# Redesigning a minibinder against ApaG, step by step

The target is protein ApaG from Methylorubrum populi, or possibly one domain of it. The site consists mostly of beta strands, with a few loop and helix residues.

Target sequence: MYKAETRGITVTVEPRFVEEESSPGESRYFFAYTVEIVNNGSEQVQLRSRHWRIIDGRGACQEVRGAGVVGKQPVLEPGESFSYTSGCPLTTPDGLMAGSYTMSTVGGESFEAEIPAFSLDSPHLRRVVH

Starting minibinder, 70 residues: MTEYPLRIRGYDVTLRVYRVGELSFYAGFLGNRIIMLELAPPVPLAEIEEDVRADLEEGVDFLKEEERKQ

Here is the predicted structure of the unmutated complex.
Amino acid sequence: MYKAETRGITVTVEPRFVEEESSPGESRYFFAYTVEIVNNGSEQVQLRSRHWRIIDGRGACQEVRGAGVVGKQPVLEPGESFSYTSGCPLTTPDGLMAGSYTMSTVGGESFEAEIPAFSLDSPHLRRVVH
Amino acid sequence: MTEYPLRIRGYDVTLRVYRVGELSFYAGFLGNRIIMLELAPPVPLAEIEEDVRADLEEGVDFLKEEERKQ
Repeated sequence: MYKAETRGITVTVEPRFVEEESSPGESRYFFAYTVEIVNNGSEQVQLRSRHWRIIDGRGACQEVRGAGVVGKQPVLEPGESFSYTSGCPLTTPDGLMAGSYTMSTVGGESFEAEIPAFSLDSPHLRRVVH
Repeated sequence: MTEYPLRIRGYDVTLRVYRVGELSFYAGFLGNRIIMLELAPPVPLAEIEEDVRADLEEGVDFLKEEERKQ
């Protein structure tokens, strides 16, 4: 469980490896991650866009930007939350993701809500637990 | 996973469609570079192809602008 907070906006991420969409023999690894965004602040906010940084197991970095999440720009009242699950394809058995959401307030102010950096781990690289 | 070849902004793009629970996940590739990641309800590609094409076009434009800065 990975967590960050910006101006009362709490972003929580839980990643997992998706075996049925992966093929290690072909260097194809697919991960899902479930995001929960909670507005613990006192102002209504709207999620406008996302910015992801993706680092694979060899250190290669890519950036992905887009409007909204899952085709939506959710509006969160104080105390409300929004959850969604998305994915990340890698050619390595592990990697890292991090990023931010651009949020706007009713008054028109914009700010970046932090997405916590999280690791993408597959059982095909390592699984040492005794 | 299913792959679809597309021609976007004069470039060869691969669209990969994955299943994530009850949803479909779309990843667009120009070579080895990711140019689009999008999650949508599980509908036939033909029903969302026009929207996916627009997103892929934006992704290609962004990647090519980044490369011009190099």

All structures here are modeled, so read every effect on binding as a prediction rather than a measurement.

At the start, binder Y18, V20 and F25 gather around target F30. On the binder's fourth strand, I34 and L37 lie against target V64, E38 forms a salt bridge with target R50, and L39 meets target V70.

## Step 1: R19K + L39I

With R19K + L39I, the design is predicted to bind far more tightly and becomes the running best. Binder I39 keeps the contact with target V70 and adds target S86, so a beta-branched side chain may suit this strand position. Binder K19 loses arginine's backbone hydrogen bond to target E21. Either replacement could account for the gain.

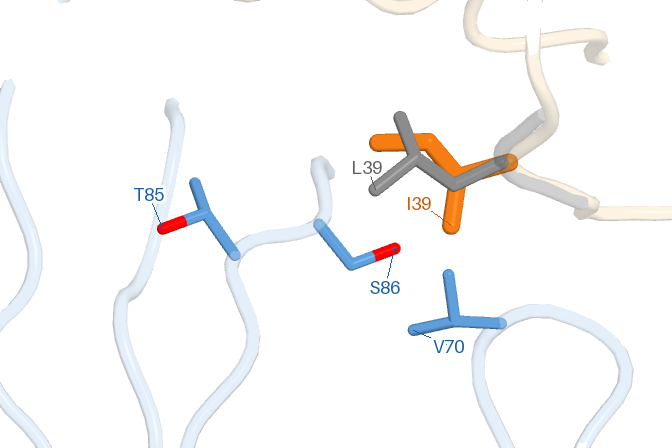
L39I beside target V70, T85 and S86, with the old side chain gray, the new one orange and target residues blue. Each close-up shows one of several predicted models, with close polar atoms joined by dashes; the description keeps to bonds found in a majority of the models.

## Step 2: K19R + R33K

Predicted binding is greatly reduced by K19R + R33K. Binder R19 recovers the backbone hydrogen bond to target E21, while binder position 33 only grazes target Q62 before and after. These contacts do not explain the drop.

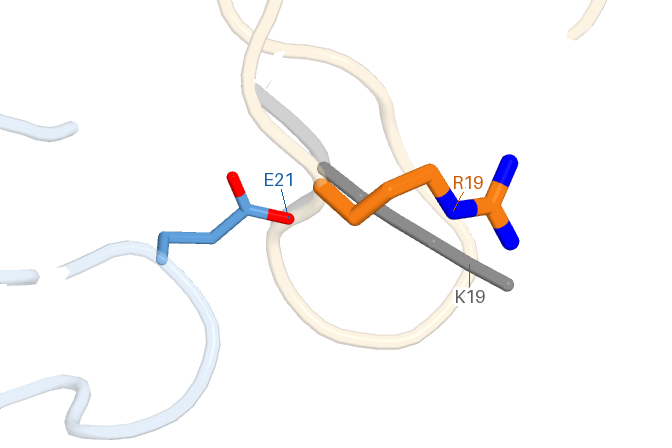
K19R next to target E21.

## Step 3: M1Y + R33E

M1Y + R33E gives a much poorer predicted binder. In the running best, binder M1 rests on target R28 and makes a backbone hydrogen bond to target E21, while binder R33 skims target Q62. The variant cannot be placed reliably on the target, leaving the cause unresolved.

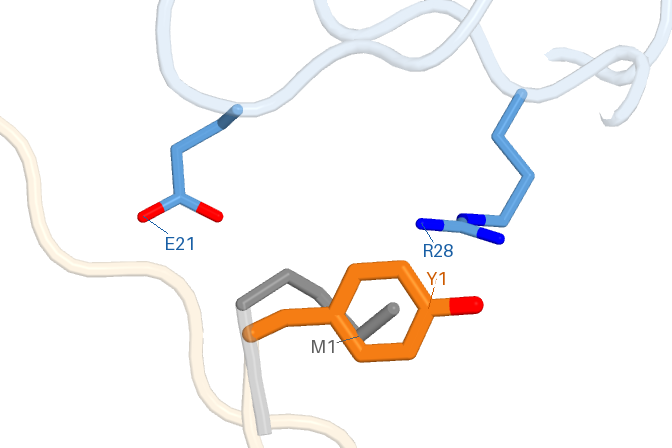
M1Y with target E21 and R28.

## Step 4: R33H + E38D

R33H + E38D is predicted to destabilize the complex substantially. Aspartate keeps the charge of binder E38 but is one carbon shorter, and the salt bridge to target R50 disappears. Binder R16 also approaches the like-charged target R28. Both changes may hurt, and binder H33, still marginal at target Q62, could contribute too.

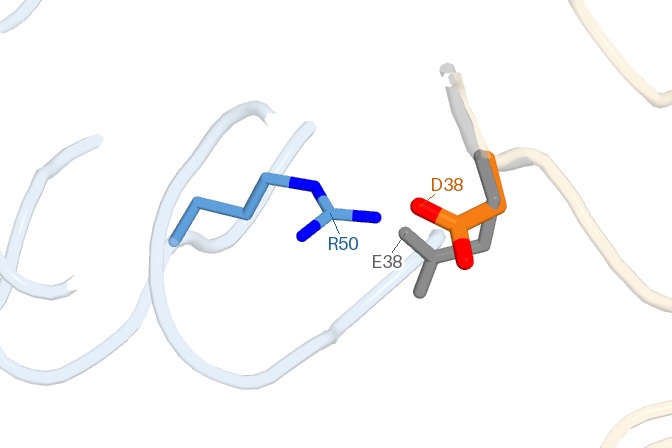
E38D near target R50.

## Step 5: I39S

The I39S variant is predicted to bind more weakly. Serine hydrogen-bonds to the backbone of target T85 and still touches target S86, but gives up target V70. Binder V20 also leaves target F30. The new polar contact apparently fails to repay the lost hydrophobic packing.

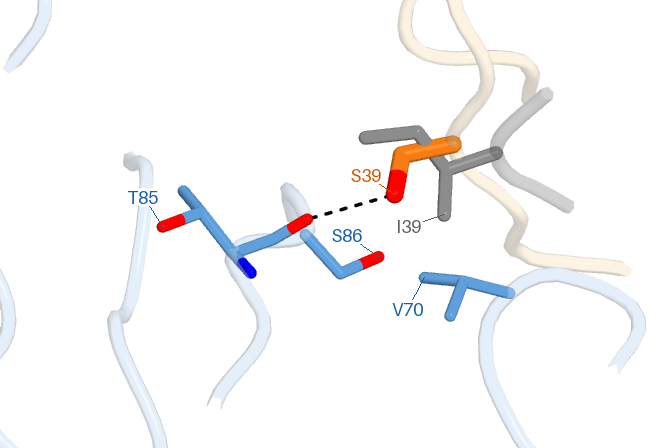
I39S with target V70, T85 and S86.

## Step 6: R33Y + I39W

R33Y + I39W is far inferior by the score. Binder Y33 now lies against target Q62, and binder W39 keeps target V70 but loses target S86. The salt bridge from binder E38 to target R50 also goes, as does the contact of binder I34 with target V64. The added bulk may unseat the fourth strand.

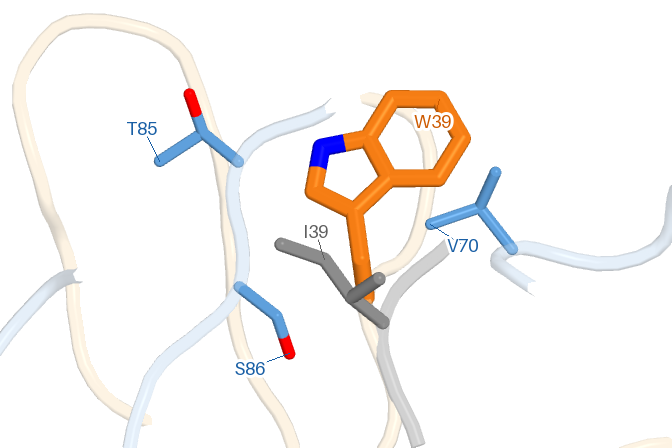
I39W alongside target V70, T85 and S86.

## Step 7: F25N

Predicted binding is essentially unchanged by F25N, so the running best stays. On the binder's third strand, asparagine retains target F30 and G87, loses target P89, and hydrogen-bonds to target S86 and the G87 backbone. Those bonds may offset whatever the ring provides.

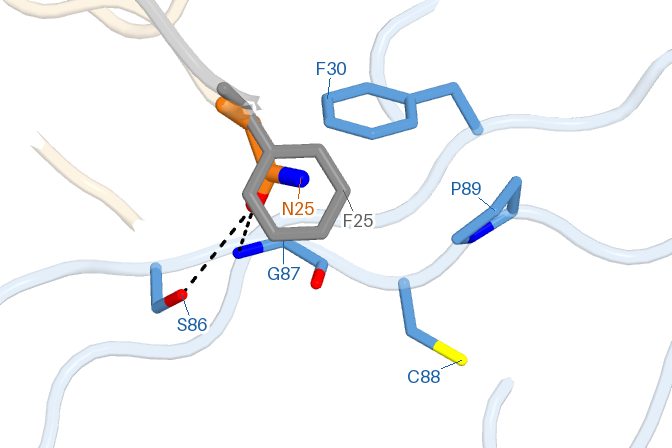
F25N among target F30, S86, G87 and P89.

## Step 8: Y18W

Y18W sharply reduces predicted binding. Binder Y18, on the second strand, fits against target E21, F30 and P89, whereas the tryptophan variant has no dependable bound arrangement. Being aromatic seems insufficient here, perhaps because the double ring is too large.

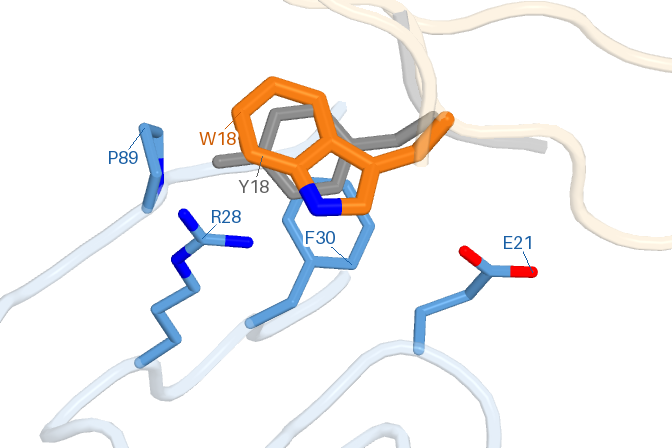
Y18W with target E21, R28, F30 and P89.

## Step 9: R16E + L37E

R16E + L37E improves predicted binding and becomes the running best. Binder E37 takes over the salt bridge to target R50 from binder E38, keeping target V64 but losing target P89. Binder E16 removes a positive charge near target R28, which binder Y18 now contacts. Both replacements plausibly suit these target arginines, though their separate effects are unknown.

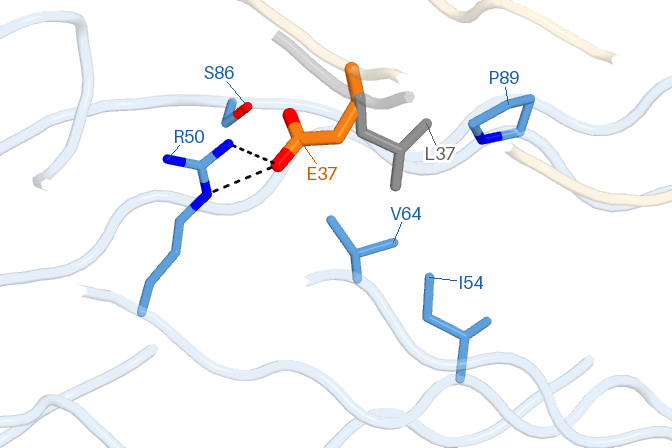
L37E near target R50, V64 and P89.

## Step 10: K19Y

K19Y makes a poorer predicted binder. In the current running best, binder K19 both touches target E21 and forms a backbone hydrogen bond with it. Tyrosine keeps only the packing, and binder I39 loses target S86, suggesting a less favorable seating of the binder.

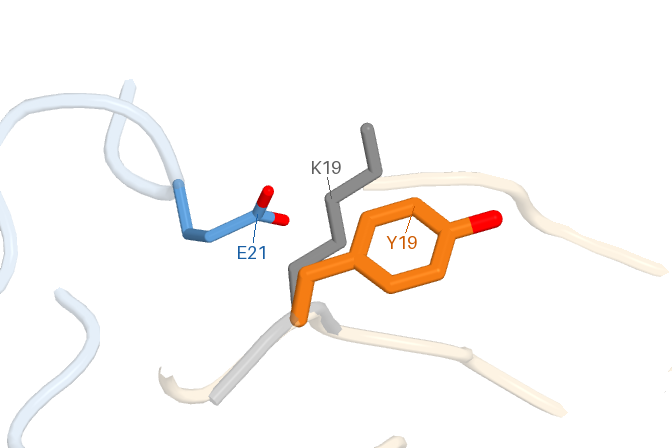
K19Y beside target E21.

## Step 11: R33N

With R33N, the design is predicted to bind more weakly. Neither side chain makes much contact with target Q62, but neighboring binder N32 loses its backbone hydrogen bond to that residue. Arginine may help indirectly, by supporting the local backbone shape.

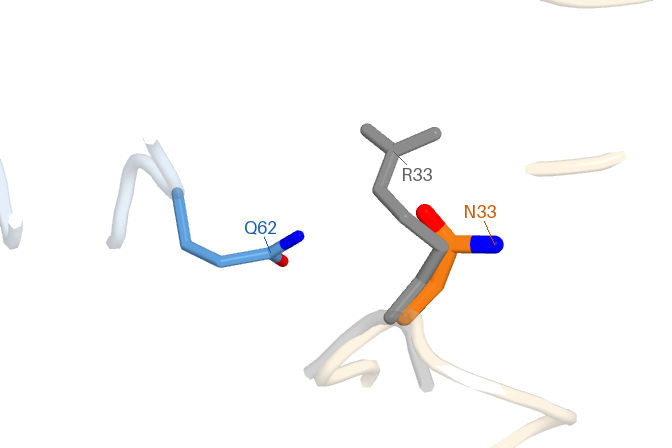
R33N next to target Q62.

## Step 12: Y18R + I34N

Y18R + I34N is predicted to destabilize the complex severely, and no trustworthy placement emerges. Binder Y18 otherwise contacts target E21, R28, F30 and P89, while binder I34 covers target Q62 and V64. Strongly polar replacements probably serve these partly hydrophobic patches poorly, although this step cannot separate the two.

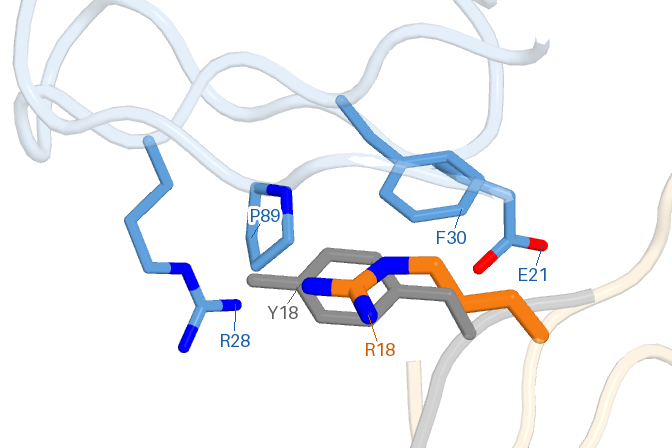
Y18R with target E21, R28, F30 and P89.

## Step 13: E37L + I39L

E37L + I39L, which restores two starting residues, is inferior by the score. Binder L37 regains target P89, and the salt bridge to target R50 passes back to binder E38. Binder L39 holds target V70 but loses target S86. This supports keeping binder E37 and I39 together, without showing which matters more.

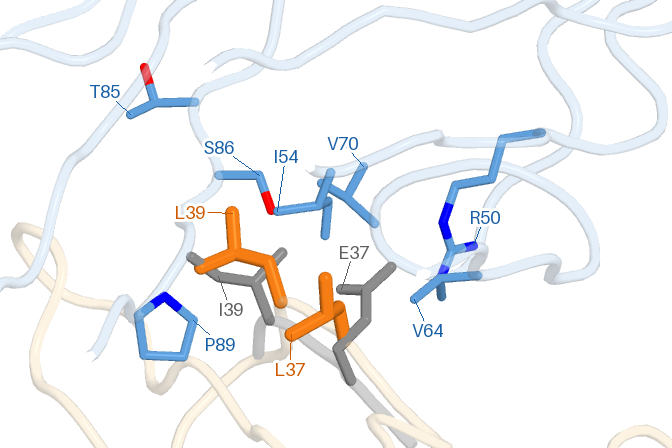
E37L and I39L with target R50, V64, V70, S86 and P89.

## Step 14: V43F

V43F leaves predicted binding about the same and is not carried forward. This binder loop position makes no lasting target contact with either side chain, which likely explains the indifference.

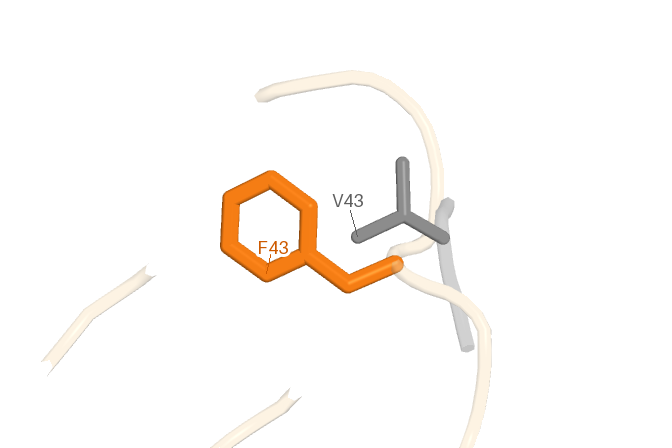
V43F, with no target residue close enough to draw.

## Step 15: F25Y + I34Y

Predicted binding is reduced with F25Y + I34Y. Binder Y25 adds a hydrogen bond to the backbone of target G87, and binder Y34 extends to target I54 and P89, while binder I39 loses target S86. The added contacts do not explain the result, though the larger side chains may be awkward to accommodate.

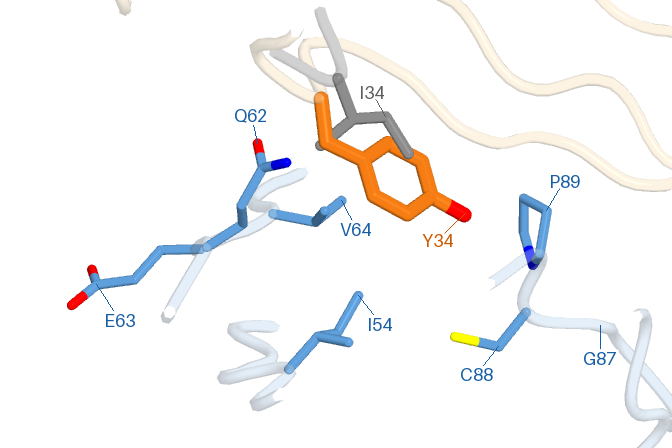
I34Y among target I54, Q62, V64 and P89.

## Step 16: F25L

F25L is predicted to stabilize the complex, and this variant becomes the running best. Leucine keeps target F30 and G87 while releasing target P89. Elsewhere, binder Y18 loses target E21, and the salt bridge to target R50 moves from binder E37 to E38. A smaller hydrophobic side chain may simply fit better, though the contacts alone do not establish that.

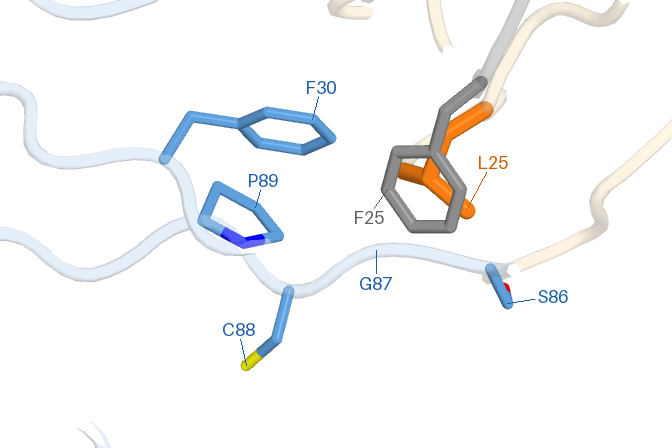
F25L beside target F30, G87 and P89.

## Step 17: Y18N

The Y18N variant is predicted to bind far more weakly, and its position on the target is uncertain. Asparagine is probably too small and polar to replace the binder's tyrosine ring against target R28, F30 and P89. Together with the tryptophan result, this suggests a need for tyrosine's particular size and shape.

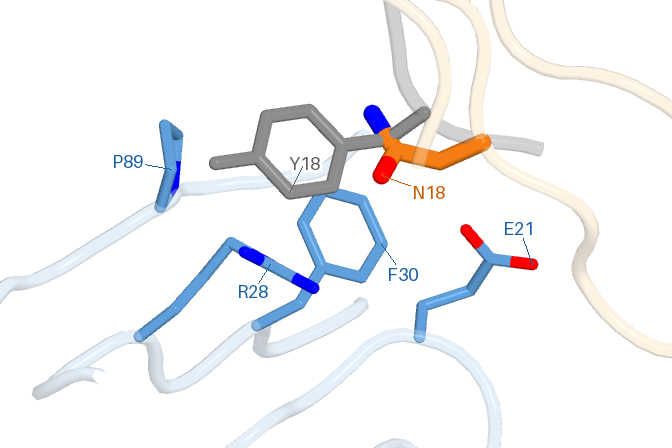
Y18N near target E21, R28, F30 and P89.

## Step 18: K19R + V20Q

K19R + V20Q yields a much poorer predicted binder, with no reliable model of the complex. In the running best, binder K19 makes a backbone hydrogen bond to target E21, and binder V20 nestles against target F30, T85 and S86. Glutamine may be too long and polar for that spot, but K19R also features in the drop at step 2.

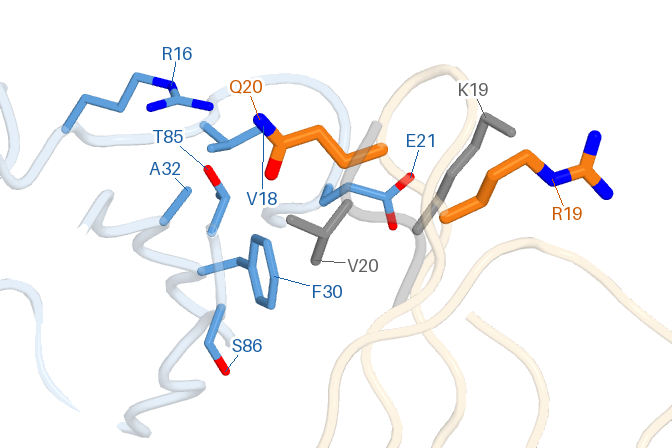
V20Q and K19R with target E21, F30, T85 and S86.

## The resulting design

The overall best comes from step 16. It carries R16E + R19K + F25L + L37E + L39I and is predicted to bind far more tightly than the start, with a confidently modeled interface.

Final sequence: MTEYPLRIRGYDVTLEVYKVGELSLYAGFLGNRIIMEEIAPPVPLAEIEEDVRADLEEGVDFLKEEERKQ

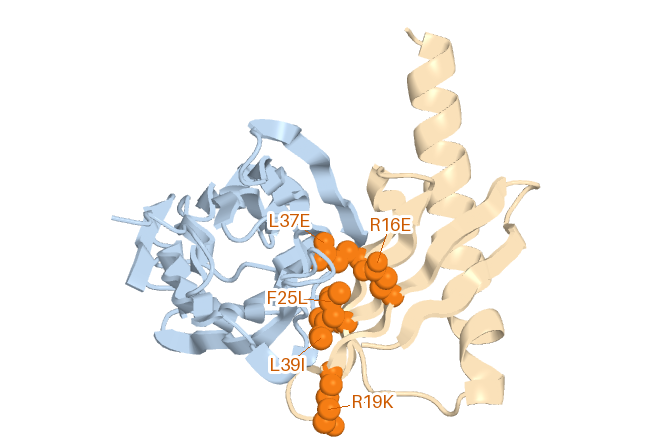
The whole final complex, with the target pale blue, the binder pale orange and side chains that differ from the start as orange spheres.

## What ApaG wants from a binder

The predictions favor closely fitted packing around target F30, supplied by tyrosine at binder position 18, valine at 20 and leucine at 25. Along the binder's fourth strand, they favor isoleucine at 34 and 39, facing target V64 and V70 respectively, and glutamates at 37 and 38, either of which can pair with target R50.

Binder M1 and K19 add backbone hydrogen bonds to target E21, and binder N32 and I34 do the same at target Q62. The predictions also favor keeping binder R33 despite its scant contact, and possibly an acidic residue at binder position 16. Support for binder positions 1, 16, 20, 34, 37 and 38 comes only from paired replacements, so it is less certain.

On the binder, the predictions argue against replacing Y18, swapping K19 for tyrosine or making position 39 small and polar. More tentatively, avoid arginine at 19, a shorter acid at 38, and bulky aromatics along the fourth strand, even when they add contacts.